# Supplementary Note: Sequence changes in a 63-residue minibinder against a nucleotidyltransferase domain

## The target and its site

The target was a nucleotidyltransferase domain-containing protein from Chloroflexota; the sequence used may be one domain of it. Enzymes of this broad family transfer nucleotides onto acceptor molecules.

Target sequence: MREYHWPAEGTQLVAGVQPPGFAPVTEEALDEIVRRIVAELQPEKIILFGSYAYGAPSGDSDADLLVIMETDARSADRYLAVSRLLRPRPFPLDILVKTPGEIAQALERGDFFIHEIVTQGRVLYERYH

The binder was a small helical protein, changed by one or two residues at a time.

Starting binder sequence: PSYSAIYRFVRRELEKRLARGDEPADDILTMVVAAAINKFKDPSIKPEAERLAERVLAELRRQ

Predicted complex (target, then binder):
Amino acid sequence: MREYHWPAEGTQLVAGVQPPGFAPVTEEALDEIVRRIVAELQPEKIILFGSYAYGAPSGDSDADLLVIMETDARSADRYLAVSRLLRPRPFPLDILVKTPGEIAQALERGDFFIHEIVTQGRVLYERYH
Amino acid sequence: PSYSAIYRFVRRELEKRLARGDEPADDILTMVVAAAINKFKDPSIKPEAERLAERVLAELRRQ
């Protein structure tokens, strides 16, 4: 029997093939999302948080992103601006958009949820100064 | 569900129950976690819901 070398590595789910309905969160999909957001909105920072950053995600878990950017828009319009850039979505995502001032105020008030995101989340992008 | 969705649900449920002010804290936490599992139809969220409920409760008591 001939030995066969498989040249492609790690580009497919082998043992963990997802149930029908959606793909898992991958580094490639995250990189593409980050590129789209940065190109159009020029955020200060993008953070992955929740189950995929410091939990144990299941097949039913959505990914969570915090986008930190300067904006005068209302929360719904902020969500729409980011959401439009993510069509088609590679996986289920929940998006939170905050300004740097809103983050600073939350931290000053002892908001544990924001504190957890900024201290334990995985920074996907940060603008250099 | 997303971690943010679990957080928002748990926070809302805790705020409602604390506003009544007549339940022991351990009962409130148990009931809110059960309500979250039922809301999302997903028992696997239990550890995250418990952690979030405990942290939210501690935060609300300091306000």

All structures and outcomes described here were computed, not measured, and real binding could differ from what the models predict.

The site combined two kinds of surface. One was acidic: D60 and D62 in a loop, D64 and D94 in strands, D111 in another loop and E116 in a helix. The other was greasy and aromatic, formed by F49 in a loop and by F112 and F113 in the same helix as E116. In the starting model, the binder's first residues and helix 1 lay along D62, D64 and D94, while its helix 3 covered F112 and F113. Each step below was compared with the best design so far.

## The end of helix 3, near F112

Step 1 made the replacement E59Q. The affinity of the E59Q variant was predicted to rise above that of the best design so far, and the change was carried forward. Binder residue E59 sat in helix 3, where it lay against target F112, hydrogen-bonded to that residue's backbone and placed a negative charge close to target D111. Q59 kept both contacts with F112 but carried no charge. The likely reason is relief of the repulsion between two acidic groups, at no cost in contacts.

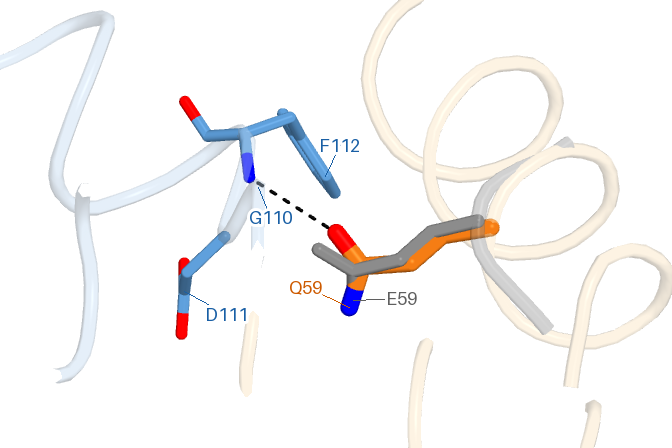
Close-up of E59Q near target residues G110, D111 and F112, with the old side chain in gray, the new one in orange and the target in blue. The close-ups each come from a single predicted structure, whose polar contacts are dashed; the description keeps to bonds found in a majority of the models.

## The N-terminal segment and helix 1

Step 2 combined Y3L+R51L. Predicted status of the pair: affinity greatly diminished versus the best design so far, which stayed unchanged. Y3, in helix 1, had rested against target F49, G50, Y54 and F113 and hydrogen-bonded to E116, while its backbone bonded to D64. R51, in helix 3, had formed a salt bridge with the same E116. The model could not place the variant reliably, so its new contacts are unknown. Leucine has neither an aromatic ring nor a polar group, and at position 51 it has no charge to offer E116. That probably contributed to the loss, but the pair does not show which replacement mattered more.

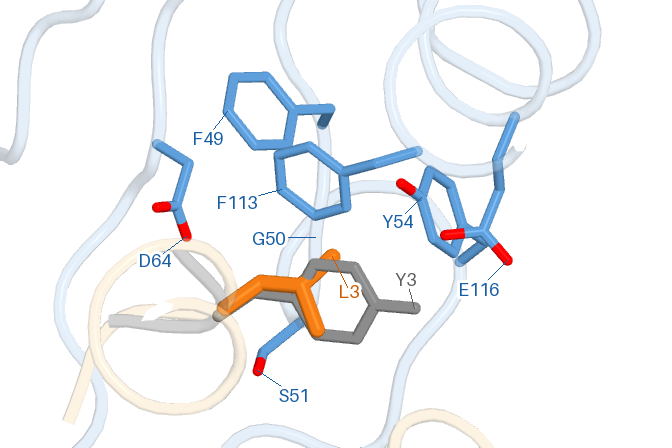
Close-up of Y3L, laid onto the earlier design's pose, near target residues F49, G50, Y54, D64, F113 and E116.

Step 3 combined Y3F+Y7F. One would expect this variant to bind the target much more weakly than the best design so far, so neither replacement was kept. Y7 sat one helical turn beyond Y3 and lay against target F112 and F113. Phenylalanine keeps the aromatic ring and removes only the hydroxyl. The contacts of Y3 included a hydrogen bond to E116, which F3 cannot make through its side chain; Y7 had no recorded hydrogen bond to the target. Loss of the bond to E116 is therefore a plausible cause, though the two changes were not separated and the variant again lacked a dependable pose.

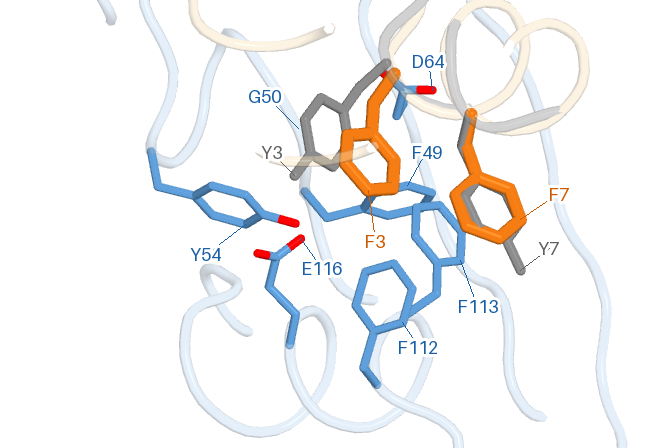
Close-up of Y3F and Y7F, laid onto the earlier design's pose, near target residues F49, Y54, D64, F112, F113 and E116.

Step 4 made the replacement S2A. For binding to the target, S2A was predicted to be strongly detrimental, and S2 was retained. This residue lay in the loop before helix 1, touching target D62 and D94 and hydrogen-bonding to D94. Alanine is similar in size but has no hydroxyl, so it cannot replace that side-chain bond. Losing a polar partner for D94 probably explains at least part of the result, although the model gave no trustworthy placement for the variant.

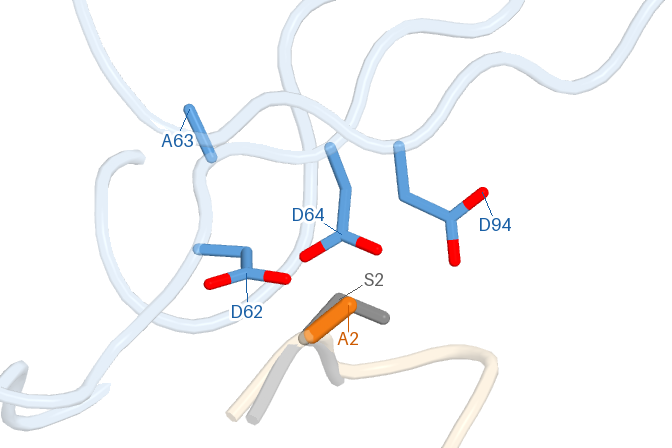
Close-up of S2A, laid onto the earlier design's pose, near target residues D62, D64 and D94.

Step 5 made the replacement A5V. Summary for A5V: a large predicted setback, and A5 stayed in place. Near the start of helix 1, A5 made only marginal contact with target D94, and V5 did the same. Elsewhere, the backbone hydrogen bond between binder P1 and target D62 disappeared. Valine is bulkier than alanine and brings no charge or polar group to an acidic neighborhood, but these modest differences do not fully explain so large a predicted drop.

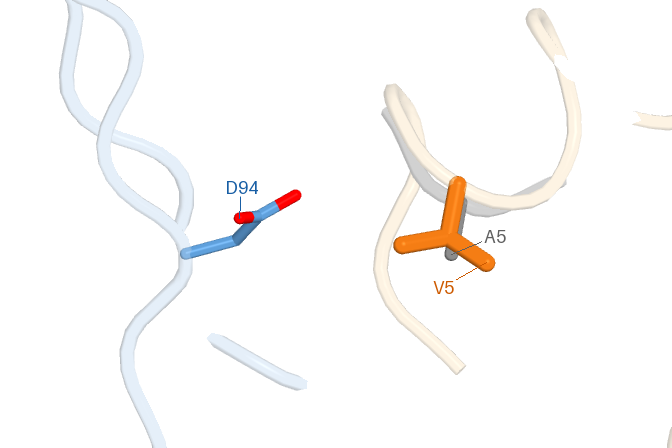
Close-up of A5V near target residue D94.

## Helix 2 and the face of helix 3

Step 6 combined M31Q+R55K. The pair was likely an improvement, according to the prediction, and both replacements were carried forward. M31, in helix 2, had no lasting contact with the target, and neither did Q31. R55, in helix 3, lay against target F112 and formed a salt bridge with E116; K55 preserved both interactions. The positive charge facing E116 was thus conserved, which explains why the swap could be tolerated but not why the pair improved. The contacts give no reason for the gain, and its source could be either residue.

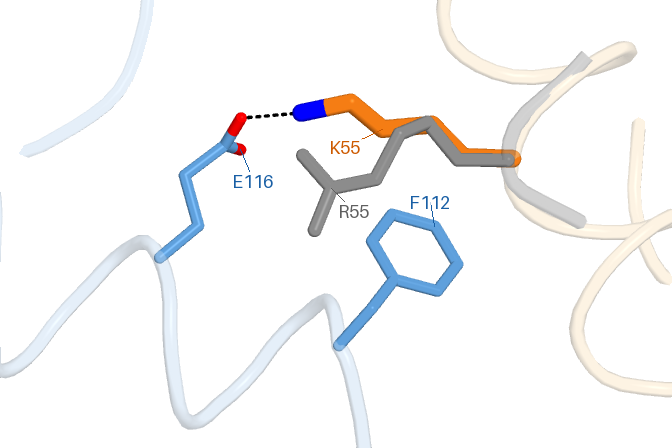
Close-up of R55K near target residues F112 and E116.

Step 7 combined E48V+V56S. The affinity of this variant was predicted to stay about level with the best design so far, and neither replacement was adopted. E48, at the start of the interface portion of helix 3, had hydrogen-bonded to target S51; V48 made no lasting contact. V56, farther along the helix, had rested against F112, and S56 only grazed it. Valine cannot form a side-chain hydrogen bond, and serine offers less greasy surface, so some loss might have been expected. The lost contacts were apparently not decisive here, or the two changes offset each other.

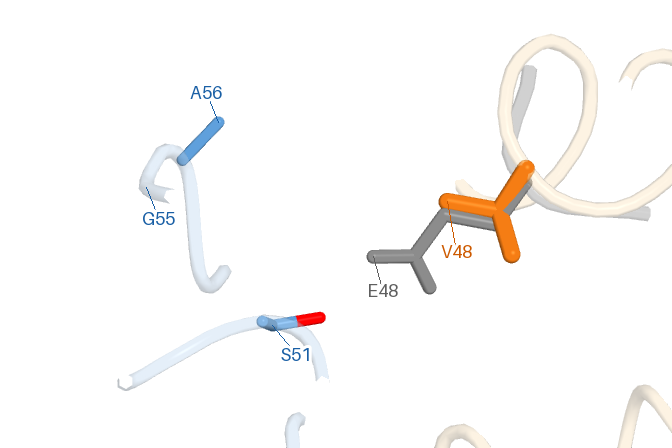
Close-up of E48V near target residues S51, G55 and A56.

## Helix 1 against F49 and the strands

Step 8 made the replacement S4L. Predicted status of S4L: affinity improved over the best design so far, so L4 was carried forward. S4, in helix 1, had touched target F49, and its backbone had hydrogen-bonded to D64. L4 kept both interactions and also reached L96, in a strand, and F113, in a helix. Binder L52 gained contact with F113 as well, while the salt bridge between binder R8 and target D94 was lost. The likely reason for the gain is that a larger, greasy side chain suits the greasy patch formed by F49, L96 and F113, enough to outweigh the lost salt bridge.

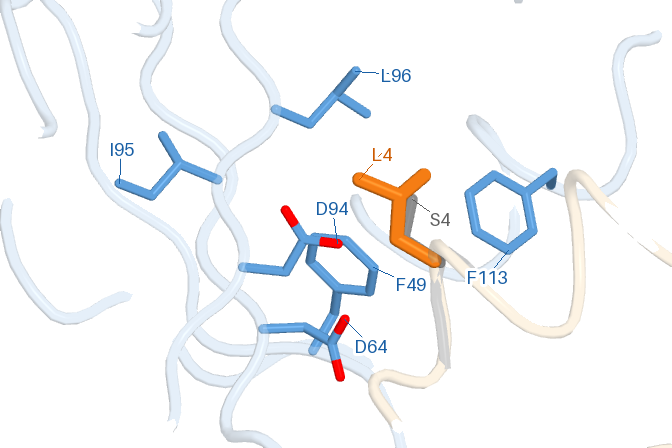
Close-up of S4L near target residues F49, D64, L96 and F113.

Step 9 combined L14A+V56S. One would expect this variant to bind the target much more weakly than the best design so far, which remained as it was. L14, in helix 1, made no lasting contact with the target before or after the change. V56 had lain against F112, whereas S56 had no stable contact, and the whole binder settled in a different pose. Both replacements reduced greasy side-chain bulk, which may have weakened the original arrangement, but the pair does not show which was responsible.

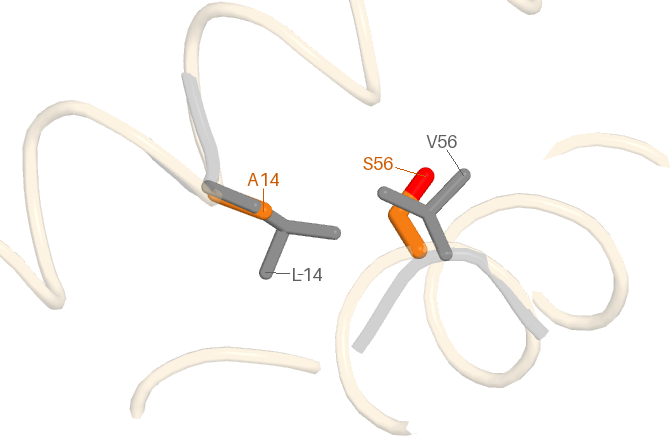
Close-up of L14A and V56S, with the old binder laid onto the new pose and no target residue near enough to be drawn.

## Helix 1 beside D94, and helix 2

Step 10 combined A5R+I28V. For binding to the target, the pair was predicted to be beneficial, and both replacements were carried forward. At position 5, arginine had the same marginal contact with target D94 as alanine. I28, in helix 2, had no lasting contact with the target, and V28 had none either. Arginine does bring a positive charge toward an acidic surface, which may help even without a defined salt bridge and would set it apart from the uncharged valine tried earlier. Still, I28V was not tested alone, so the gain cannot be assigned to A5R with certainty.

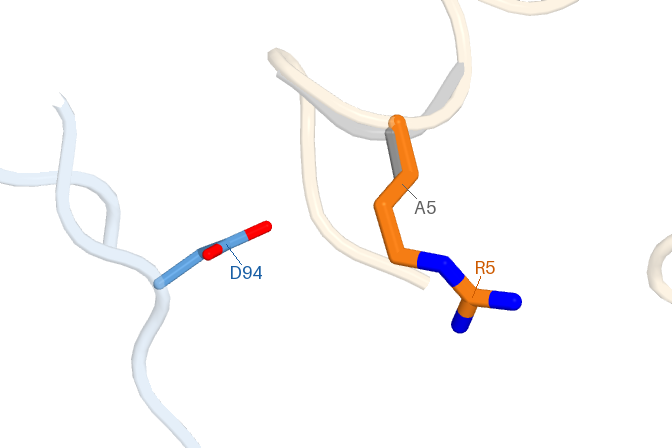
Close-up of A5R near target residue D94.

## Helix 3, from S51 to F112

Step 11 made the replacement E48T. Summary for E48T: a neutral change by prediction, and E48 was kept. The hydrogen bond between E48 and target S51 vanished, T48 made no lasting contact, and binder L52 no longer touched F113. Threonine is shorter than glutamate, which may be why it did not reach S51. The level outcome suggests that this hydrogen bond contributed little to the predicted affinity.

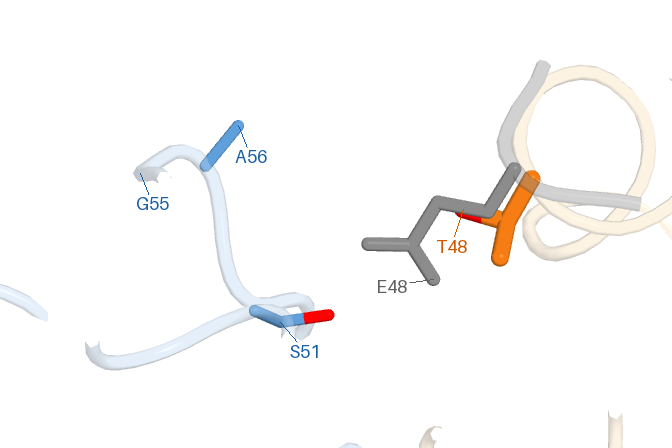
Close-up of E48T near target residues S51, G55 and A56.

Step 12 combined D22G+V56S. The pair was likely a serious setback, according to the prediction, and was not carried forward. D22, in the loop after helix 1, had no lasting contact with the target, and neither did G22. V56 gave up its place against F112, S56 found no stable partner, and the binder moved to a different pose. Serine's smaller, more polar side chain is a poor substitute beside an aromatic ring, but glycine could also have loosened the loop, so the cause remains shared.

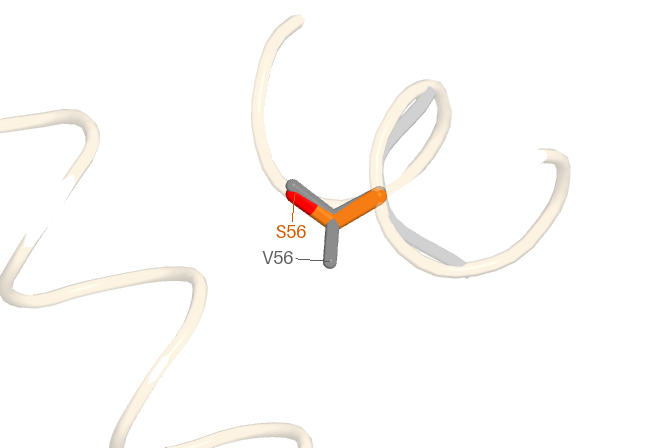
Close-up of V56S, with the old binder laid onto the new pose and no target residue near enough to be drawn.

Step 13 combined E15R+V56S. The affinity of this variant was predicted to sink far below that of the best design so far, which was left unchanged. E15, in helix 1, had no lasting contact with the target, while V56 had its usual contact with F112. No reliable pose emerged for the variant. Loss of greasy surface at position 56 is a reasonable suspect, but E15R also reversed a charge within the binder, and the pair does not separate the two.

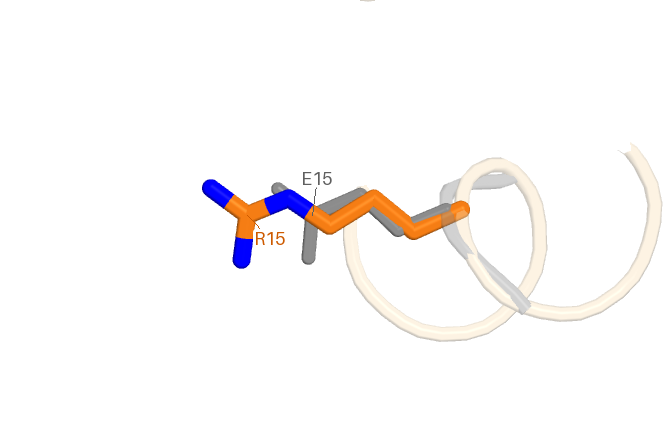
Close-up of E15R, laid onto the earlier design's pose, with no target residue near enough to be drawn.

Step 14 made the replacement V56S. Predicted status of V56S alone: affinity greatly diminished versus the best design so far, so V56 stayed. The contact with F112 was lost and the pose changed. With no second replacement present, the result points to a need for a greasy side chain beside F112. It also shows that V56S was sufficient for a large predicted loss in this design, though not that L14A, D22G or E15R was harmless. The level result for E48V+V56S came from an earlier design that still had S4, A5 and I28, so the cost of S56 may depend on the surrounding sequence.

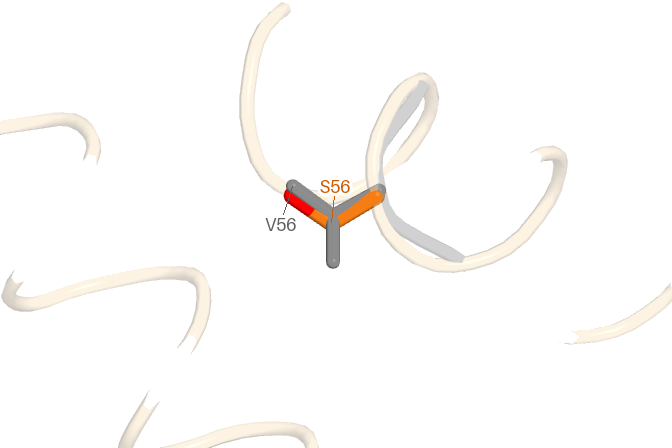
Close-up of V56S, with the old binder laid onto the new pose and no target residue near enough to be drawn.

Step 15 made the replacement E48K. One would expect the E48K variant to bind the target about as tightly as the best design so far, and E48 was retained. K48 hydrogen-bonded to S51, as E48 had, and also to S61. The backbone bond between binder P1 and target D62 was lost. The gained and lost bonds may have roughly balanced.

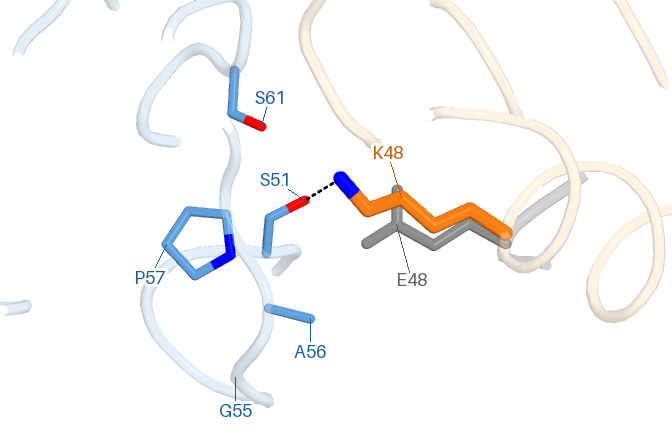
Close-up of E48K near target residues S51 and S61.

Step 16 made the replacement A58E. For binding to the target, A58E was predicted to be neutral, and A58 was kept. Neither side chain, in helix 3, made lasting contact with the target, which fits the absence of a clear effect.

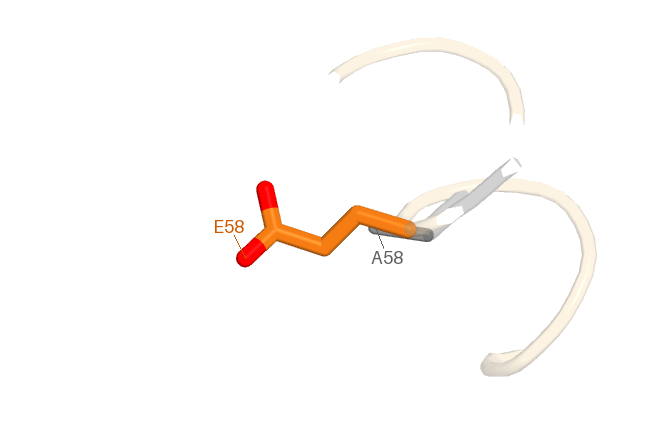
Close-up of A58E, with no target residue near enough to be drawn.

## The final design and what this site favors

The overall best design was the one reached at step 10. It carried S4L, A5R, I28V, M31Q, R55K and E59Q, and was predicted to bind far better than the starting design.

Final binder sequence: PSYLRIYRFVRRELEKRLARGDEPADDVLTQVVAAAINKFKDPSIKPEAERLAEKVLAQLRRQ

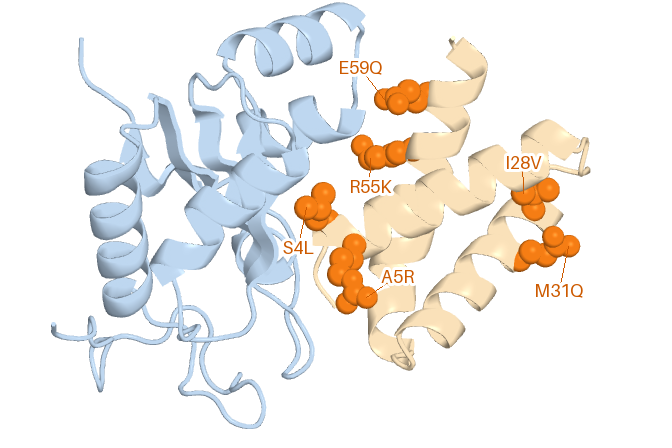
The whole final complex, with the target in pale blue, the binder in pale orange and the side chains that differ from the start shown as orange spheres.

The predictions favor a binder that meets the two surfaces of this site with different chemistry. Beside D94, position 2 needs a small side chain that can hydrogen-bond: serine served, and alanine did not. Position 4 favors a greasy residue such as leucine, which reaches F49, L96 and F113. Position 5 disfavors valine; arginine is promising, but was tested only alongside I28V.

Tyrosine is the safer choice at positions 3 and 7, since the variants that altered them fared much worse, although always in pairs. The hydroxyl of Y3 probably matters through E116. R51 also pairs with E116, but its own contribution was never isolated.

On helix 3, V56 should stay greasy to cover F112, with the caution that the cost of serine varied between designs. Position 59 favors a neutral, polar glutamine over glutamate, which put a negative charge near D111. At position 55, a positively charged residue able to lie against F112 is suitable, though the benefit of lysine over arginine is unproven. Position 48 is tolerant, and A58 offered no clear opening for improvement.

Above all, the predictions advise against adding negative charge near the target's acidic residues, removing hydrogen-bonding groups that meet them, or trimming greasy side chains that cover its phenylalanines.